# Designing an antibody Fv against a DUF3757 protein

The target is a DUF3757 domain-containing protein from Candidatus Fukatsuia.

Target sequence: MKVSHALFMIVSYMSVTSSWAIDGSCPPSSQITKQCNDKECTYTATYPPEGLGWTSARQRKENLDNSRPELNFKEAIILIDKKVAPFVCVYSSAGYDNKDLRLLVSSPVKSTVNKDSNHWKENKQLNRWSCVDSDPASCVFEYSQ

Starting Fv, with heavy (H:) and light (L:) chains each numbered sequentially: VH: QVQLVQSGAEVKKPGASVKVSCKASGYTLTSYGISWVRQAPGQGLEWMGVIFLKDDTHYAQKLQGRVTMTTDTSTSTAYMELRSLRSDDTAVYYCARFRLNSFDVWGQGTTVTVSS VL: DIQMTQSPSSLSASVGDRVTITCRASEDVMFFLSWYQQKPGKAPKLLIYAADSLETGVPSRFSGSGSGTDFTLTISSLQPEDFATYYCQQTVSDFTFGQGTKLEIK

The two are predicted to dock like this:
């Protein structure tokens, strides 16, 4: 039915639900860029989704082992009932003195767990959601700006 | 260079209102939250509230109902209005940019004196 | 409401000393803890964010540590310009500050 298909496509393009909340996930390790000056490095990403700025705290160059540059996604964390719902992407790093690397969103956003994801676990004692997975795409969250 | 520049000192009587401005330059105002902090003479820092995009405001519980925070994106200016002033509202009022869960840039402060 | 308690409320120390200031949150704030320095008559200045990350332009003698509820600011070798009041702040809920720690150089 051409009319039904065209009407469905028009309604799909006019969906307001995508305008109110956007799906996001922590950056895959391949999208994380290390940027250094003469003393310190930061890790940044601008995807996913486009428009979010992900930034680590600065790491001193002397604490980095460039022969072990791998970052492996470990966990996404979303705090519950906070006025700003900060979320954290955690990566394991052998080249960073075996410390976890944490990425934060540079801009303030409201975020919630995507209820369609089965990978989120609520910790009511710590008042947060946690998603432990090797693939950051499994840890989908919804956000708005 | 990122800057927050606040309006000048105010003297008010109890029961009046005050509106302090905070003009941002060197960045896009709506990219980060603006928080307001006050400090009474000889006292510590007291968080008052924060405003984000689209007038998304969060106020300290003790100020709920007396404070309004707004932004005007066309002038890159944030505002804080405190109503029904009391003598214990005498303080220096600061605006600060909220970025990476911290206040990385502060205004110079605005002294508000409430006296009979 | 998350209460932030600093210890000590004041201290005196000599130039070159190692100084430690502690901050305790009434609830788990993870690493969402910042440290500020305020000199008399001036706005506060960010020193440490995310519990242990040094802000740009802050001398390396300042360091932060801790997570959860217990946090520490350390000045490894006190300088005369470090006379100030120091505040911790959590940014998980209602962005509350500690009561402050006044550091006197002596």
């Amino acid at each position: 039915m051409k009319v039904s298909h065209a009407l469905f496509m028009i309604v799909s393009y006019m969906s307001v639900t995508s305008s109110w909340a956007i799906d996001g996930s922590c950056p895959p390790s391949s999208q994380i860029t290390k940027q250094c000056n003469d003393k310190e490095c930061t890790y940044t990403a601008t995807y996913p989704p486009e428009g979010l700025g992900w930034t680590s705290a600065r790491q001193r160059k002397e604490n980095l082992d460039n022969s072990r540059p791998e970052l492996n996604f470990k966990e996404a964390i979303i705090l519950i009932d906070k006025k700003v719902a900060p979320f954290v992407c955690v990566y394991s790093s052998a080249g960073y003195d075996n410390k976890d690397l944490r990425l934060l969103v540079s801009s303030p956003v409201k975020s919630t767990v995507n209820k369609d994801s089965n990978h989120w676990k609520e910790n009511k004692q710590l008042n947060r959601w946690s998603c432990v997975d090797s693939d950051p795409a499994s840890c989908v969250f919804e956000y708005s700006q | 260079q990122v800057q927050l520049v606040q309006s000048g000192a105010e003297v008010k009587k109890p029961g009046a209102s005050v509106k302090v401005s905070c003009k941002a330059s060197g960045y896009t105002l709506t990219s980060y939250g603006i928080s307001w902090v006050r400090q009474a003479p000889g006292q510590g820092l007291e968080w008052m509230g924060v405003i984000f995009l689209k007038d998304d405001t969060h106020y300290a519980q003790k100020l709920q109902g007396r404070v309004t925070m707004t932004t005007d994106t066309s002038t890159s200016t944030a505002y804080m209005e405190l109503r029904s002033l009391r003598s214990d509202d005498t303080a220096v009022y600061y605006c600060a940019r909220f970025r990476l869960n911290s206040f990385d840039v502060w205004g110079q402060g605005t002294t508000v004196t409430v006296s009979s | 409401d998350i209460q932030m308690t600093q210890s000590p409320s004041s201290l005196s120390a000599s130039v070159g000393d190692r100084v430690t200031i502690t901050c305790r949150a009434s609830e788990d704030v993870m690493f969402f803890l910042s440290w500020y320095q305020q000199k008399p008559g001036k706005a506060p200045k960010l020193l440490i964010y995310a519990a242990d990350s040094l802000e740009t332009g802050v001398p390396s003698r300042f360091s932060g540590s801790g997570s959860g509820t217990d946090f520490t600011l350390t000045i490894s070798s006190l300088q005369p310009e470090d006379f100030a009041t120091y505040y911790c702040q959590q940014t998980v809920s209602d962005f509350t500050f500690g009561q402050g720690t006044k550091l006197e150089i002596k």

Nothing here was measured, as every structure and outcome comes from computational prediction.

## 1. Light-chain aromatics

Problem: How does L:F32Y/L:Y49R/L:S53A/L:D94Q compare with the starting parent sequence?

Solution: It ranks far lower. In the parent, L:Phe32 packs against the target's Leu79, Pro86, Val88 and Leu104 (unprefixed residues are always the target's). L:Tyr49 rests on Ala57, and L:Asp94 forms a salt bridge with Lys83. Adding a hydroxyl to a hydrophobic patch or removing that charge could be costly, but the candidate has no reliable pose to inspect.

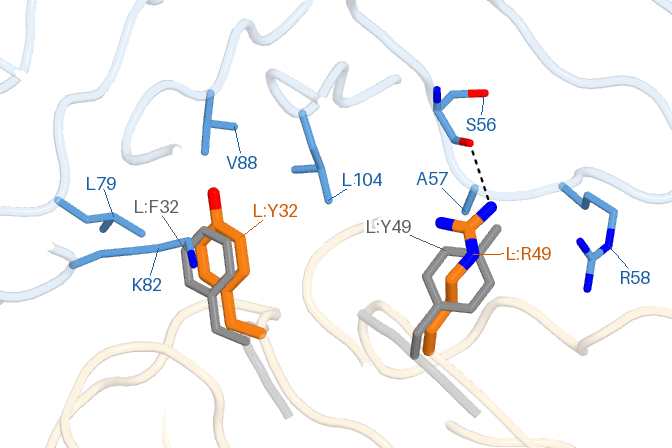
L:F32Y/L:Y49R near Ala57, Leu79, Val88 and Leu104, with old side chains gray, new ones orange and target residues blue. Only one of the repeated predictions is pictured each time, with dashes for its possible hydrogen bonds; the text follows the consensus of the predictions, so the two can differ.

## 2. CDR-H2 and CDR-L3

Problem: What does H:F52Y/H:K54E/L:V92Y do?

Solution: The predicted effect is strongly negative. H:Phe52 originally touches Val84 and Pro108, L:Val92 meets Leu79 and Lys82, and H:Lys54 has no steady partner. The model cannot place the candidate confidently, so the cause stays open.

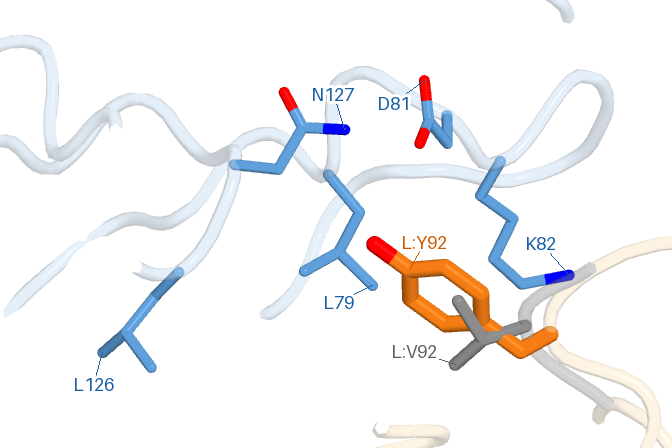
L:V92Y beside Leu79, Asp81 and Lys82.

## 3. Three phenylalanines

Problem: How does H:F98L/L:F31L/L:S93G/L:F95Y fare?

Solution: It comes out behind in the prediction. The parent's L:Phe31 covers Val88, Arg102 and Leu104, while H:Phe98 and L:Phe95 both contact Val84. Smaller leucines may cover these surfaces less well, though the pose is too uncertain to tell.

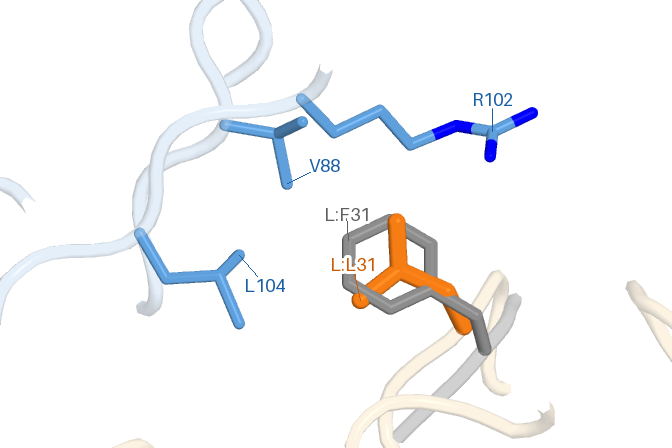
L:F31L with Val88, Arg102 and Leu104.

## 4. All three heavy-chain loops

Problem: Where does H:S31D/H:F52Y/H:N101S/L:V92A rank?

Solution: Far below the parent. H:Ser31 and H:Asn101 only graze the target to begin with, and alanine offers Leu79 and Lys82 less surface than L:Val92 does. With no dependable pose, none of the mutations can be singled out.

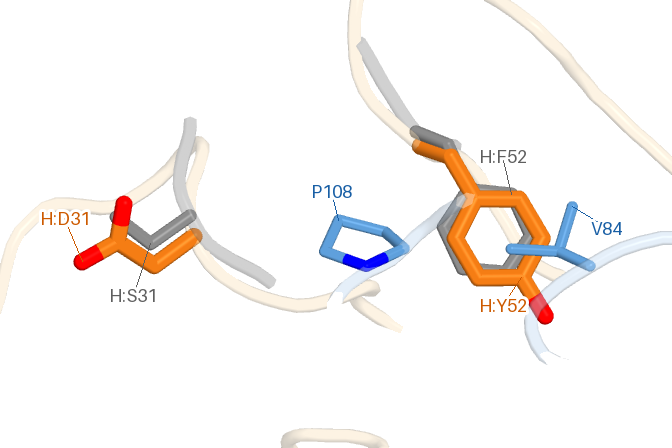
H:F52Y/H:S31D near Val84 and Pro108.

## 5. Hydrophobic swaps

Problem: Does H:L100M/L:Y49F/L:D94F/L:F95L change the prediction?

Solution: It ranks about level, and the parent stays. H:Met100 keeps the contact with Leu104 and adds Thr55 and Ser56. L:Phe49 still meets Ala57, and L:Leu95 still meets Val84. L:Phe94 lies against Lys83 without the salt bridge, which suggests that bridge is dispensable or compensated here.

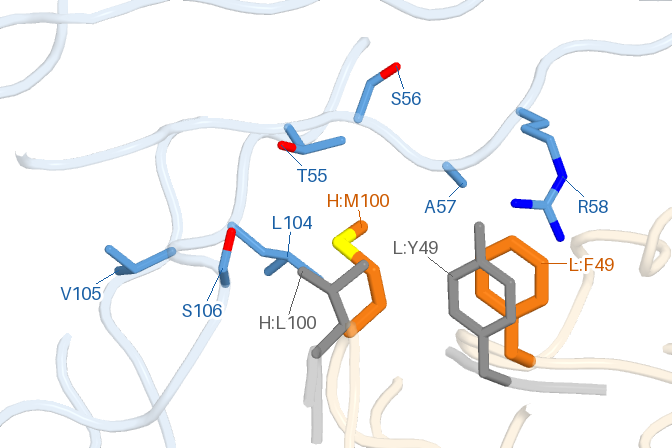
H:L100M/L:Y49F near Thr55, Ser56, Ala57 and Leu104.

## 6. Tryptophans and charges

Problem: What follows from L:F32W/L:Y49D/L:D94R/L:F95W?

Solution: The candidate is predicted to bind much worse. No trustworthy pose emerges, but the chemistry offers suspects. Tryptophans may crowd the sites at Leu79 and Val84, aspartate removes the ring from Ala57, and L:Arg94 could repel Lys83.

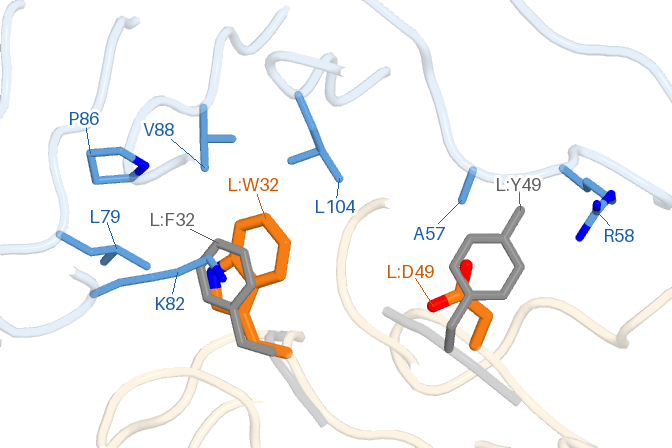
L:F32W/L:Y49D near Ala57, Leu79, Val88 and Leu104.

## 7. Two glutamates

Problem: How does the model judge L:F31E/L:L54E?

Solution: It ranks lower. L:Glu31 forms a salt bridge with Arg102 but gives up the ring's packing on Val88 and Leu104. At a previously idle position, L:Glu54 pairs with Arg60 and makes a backbone hydrogen bond with Arg58. L:Asp52 also picks up Lys99. Exposed salt bridges compete with water, so they probably fail to repay the lost hydrophobic contact.

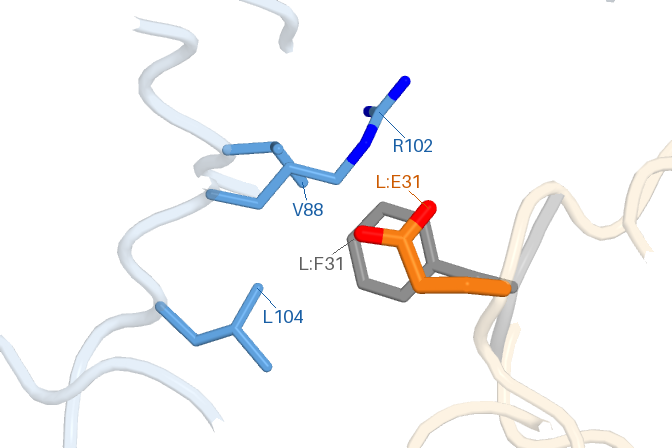
L:F31E facing Val88, Arg102 and Leu104.

## 8. The edges of the interface

Problem: What is the effect of H:L53V/H:Y59H/L:S53Y/L:S93E?

Solution: The predicted effect is roughly neutral, so the parent is kept. Where the serines hardly touched, L:Tyr53 packs on Ala57 and Arg102, and L:Glu93 bridges to Lys82. The heavy-chain positions stay peripheral. Meanwhile L:Phe32 loses Val88 and L:Thr56 loses its hydrogen bond to Arg58, plausibly cancelling the gains.

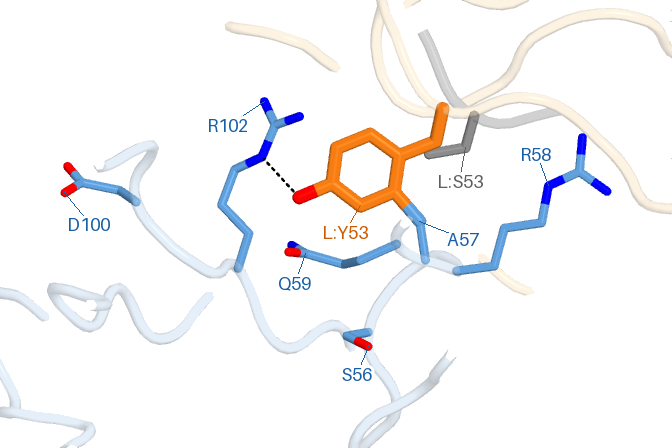
L:S53Y near Ala57, Arg58 and Arg102.

## 9. Heavy-chain charges

Problem: How does H:F52Y/H:H58D/H:R99Y/L:S53A compare?

Solution: It comes out ahead in the prediction and becomes the parent sequence. H:His58 only packed against Lys83, whereas H:Asp58 adds a salt bridge, and L:Asp52 gains one with Lys99. H:Tyr52 keeps Pro108 but leaves Val84, while H:Tyr99 and L:Ala53 make only glancing contact. An added acid and one less arginine may suit this lysine-rich site, though no mutation is tested alone.

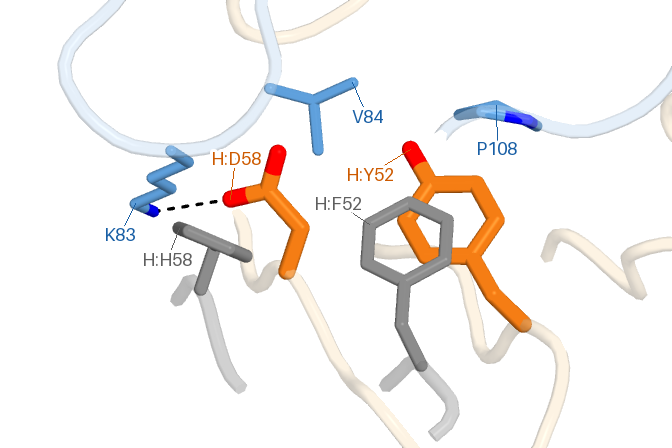
H:F52Y/H:H58D beside Lys83, Val84 and Pro108.

## 10. The third loop of each chain

Problem: What happens with H:L100P/L:V92Y?

Solution: The candidate ranks higher, and both mutations are carried forward. L:Tyr92 keeps valine's contact with Leu79, reaches Asp81 and hydrogen-bonds to Arg128. H:Pro100 adds Ser106 to leucine's contact with Thr55.

The pose also shifts. H:Asn101 and L:Phe32 gain Lys82, while the binder loses contacts with Ile77, Pro86 and Lys99. L:V92Y was also in candidate 2, so its value may depend on the mutations around it.

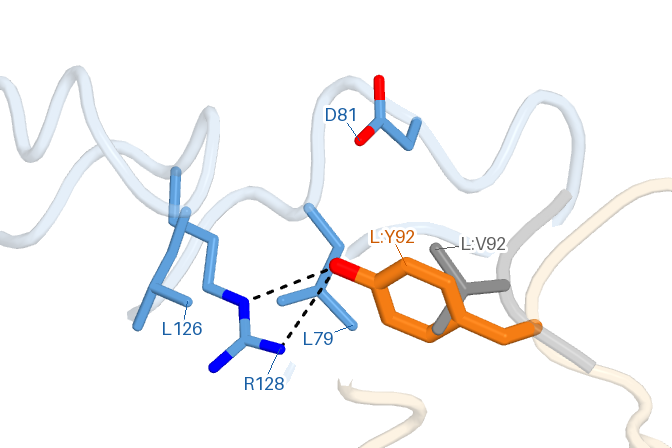
L:V92Y with Leu79, Asp81 and Arg128.

## 11. Larger side chains

Problem: Where does H:S31P/H:D58E/L:F32Y/L:Y92W land?

Solution: It falls far behind in the prediction, with no reliable pose. Tryptophan lacks the hydroxyl that L:Tyr92 offers Arg128, and glutamate lengthens the acid facing Lys83. This is also another poor result with a larger, more polar ring replacing L:Phe32, hinting at a snug site.

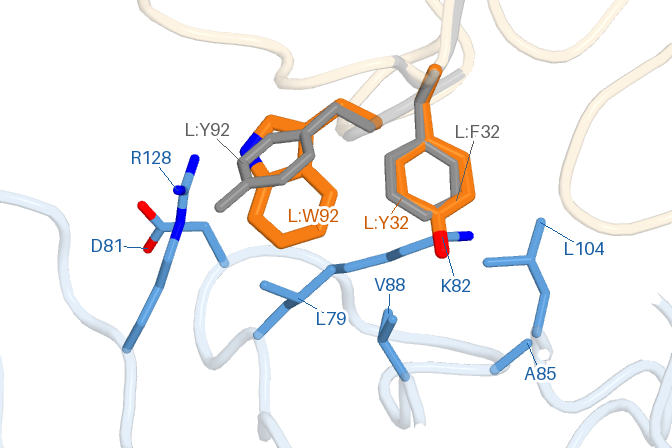
L:Y92W/L:F32Y laid onto the parent's pose near Leu79, Val88, Leu104 and Arg128.

## 12. CDR-H1 and CDR-H3

Problem: How does H:S31D/H:F98Y/H:P100L fare?

Solution: It is predicted to bind far worse. H:Asp31 finds no partner, H:Tyr98 gains a hydrogen bond to Lys82, and H:Leu100 touches Thr55 and Ser106 just as proline does. L:Tyr92 loses its hydrogen bond to Arg128, but these small changes hardly explain so large a drop.

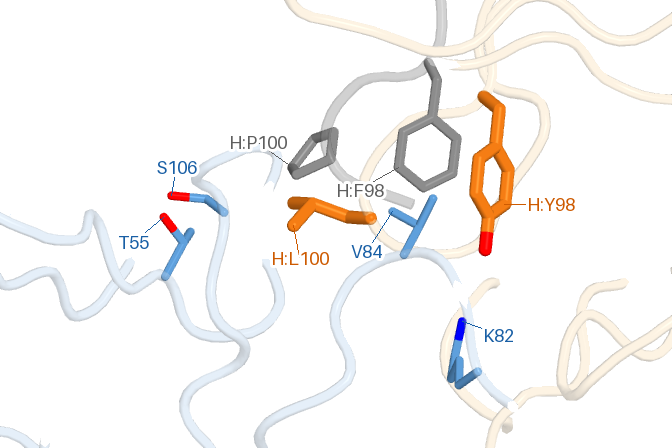
H:P100L/H:F98Y near Thr55, Lys82 and Ser106.

## 13. Moving a proline

Problem: What does H:K54E/H:P100L/L:D94P do?

Solution: Its predicted effect is sharply negative. Neither H:54 nor L:94 holds a steady contact before or after, and H:Leu100 keeps Thr55 and Ser106. L:Ser93 gains Asp81, while L:Tyr92 again loses its bond to Arg128. H:P100L is shared with candidate 12, so leucine may suit the shifted pose poorly, although its own contacts do not show why.

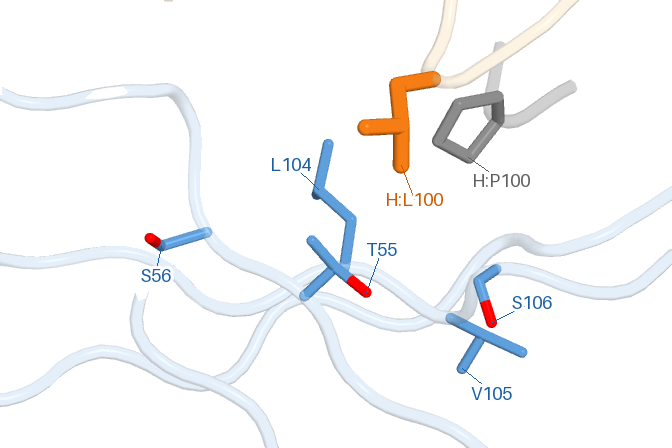
H:P100L beside Thr55, Leu104 and Ser106.

## 14. CDR-H3 and CDR-L2

Problem: How does H:P100V/L:L54F/L:T56A rank?

Solution: It ranks higher and takes over as the parent sequence. H:Val100 trades Thr55 for hydrophobic Leu104 and keeps Ser106. L:Phe54 spreads across Glu40, Arg58, Gln59 and Arg60, an area leucine only brushed. L:Ala56 gives up the hydrogen bond to Arg58.

Elsewhere, H:Tyr52 and H:Asp56 engage Lys83 and H:Phe98 regains Val84, while H:Asn101 releases Lys82 and L:Tyr49 stops packing on Arg58. The added packing plausibly outweighs these losses.

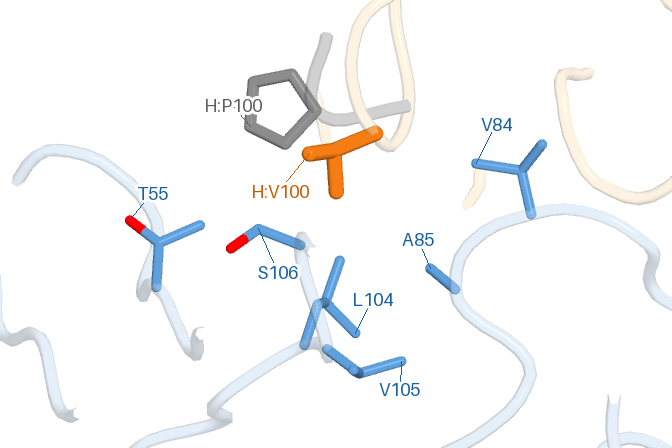
H:P100V near Thr55, Leu104 and Ser106.

## 15. Redistributing the rings

Problem: What comes of H:Y52E/L:M30W/L:Y49W/L:Y92L?

Solution: It ranks much lower and is dropped. L:Trp30 adds Ile77 and Val88 to methionine's contacts, and L:Trp49 adds Ser56 and Leu104 but loses a hydrogen bond to the Arg58 backbone. H:Glu52 leaves Val84 and scarcely reaches Lys83, L:Leu92 leaves Leu79, and L:Phe32 loses Lys82. The tryptophans apparently cannot make up for the lost packing.

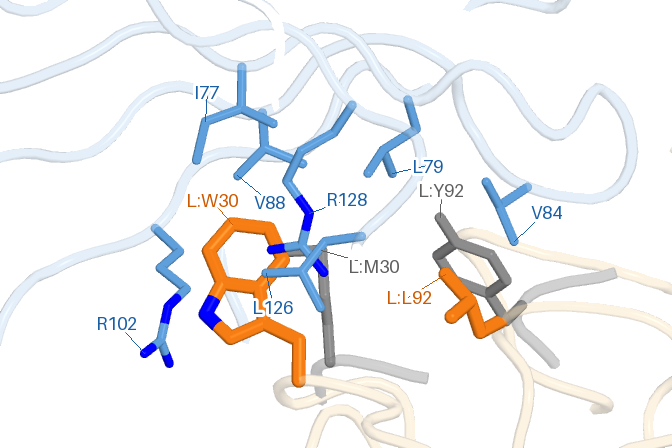
L:M30W/L:Y92L near Ile77, Leu79, Val88 and Arg128.

## What the target wants

Candidate 14 is the best design overall, ranking far above the start with a confidently predicted interface. It carries H:F52Y/H:H58D/H:R99Y/H:L100V/L:S53A/L:L54F/L:T56A/L:V92Y.

Final sequence: VH: QVQLVQSGAEVKKPGASVKVSCKASGYTLTSYGISWVRQAPGQGLEWMGVIYLKDDTDYAQKLQGRVTMTTDTSTSTAYMELRSLRSDDTAVYYCARFYVNSFDVWGQGTTVTVSS VL: DIQMTQSPSSLSASVGDRVTITCRASEDVMFFLSWYQQKPGKAPKLLIYAADAFEAGVPSRFSGSGSGTDFTLTISSLQPEDFATYYCQQTYSDFTFGQGTKLEIK

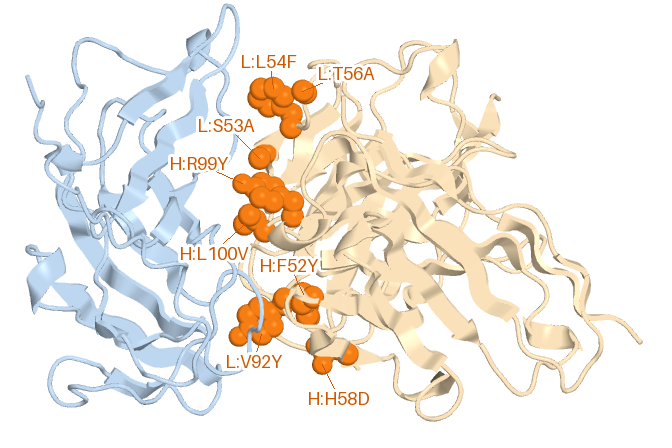
The final complex, with the target pale blue, the binder pale orange and side chains that differ from the start as orange spheres.

The predictions favor hydrophobic cover for the target's strand residues Leu79, Val88 and Leu104. L:Phe31 and L:Phe32 supply much of it, helped by L:Met30, L:Tyr92 and the compact H:Val100. On the target's loops they favor rings, with H:Tyr52 and H:Phe98 at Val84, L:Tyr49 at Ala57, and L:Phe54 along Arg58 to Arg60.

Acids suit the surrounding positive charges. H:Asp56 and H:Asp58 pair with Lys83, L:Asp28 with Arg128, L:Asp52 with Lys99, and L:Glu55 with Arg58.

The predictions disfavor trading a packed ring for an acid, enlarging L:Phe32, and restoring H:Leu100 once the pose has shifted. These mutations were always tested alongside others, so each warning is an inference.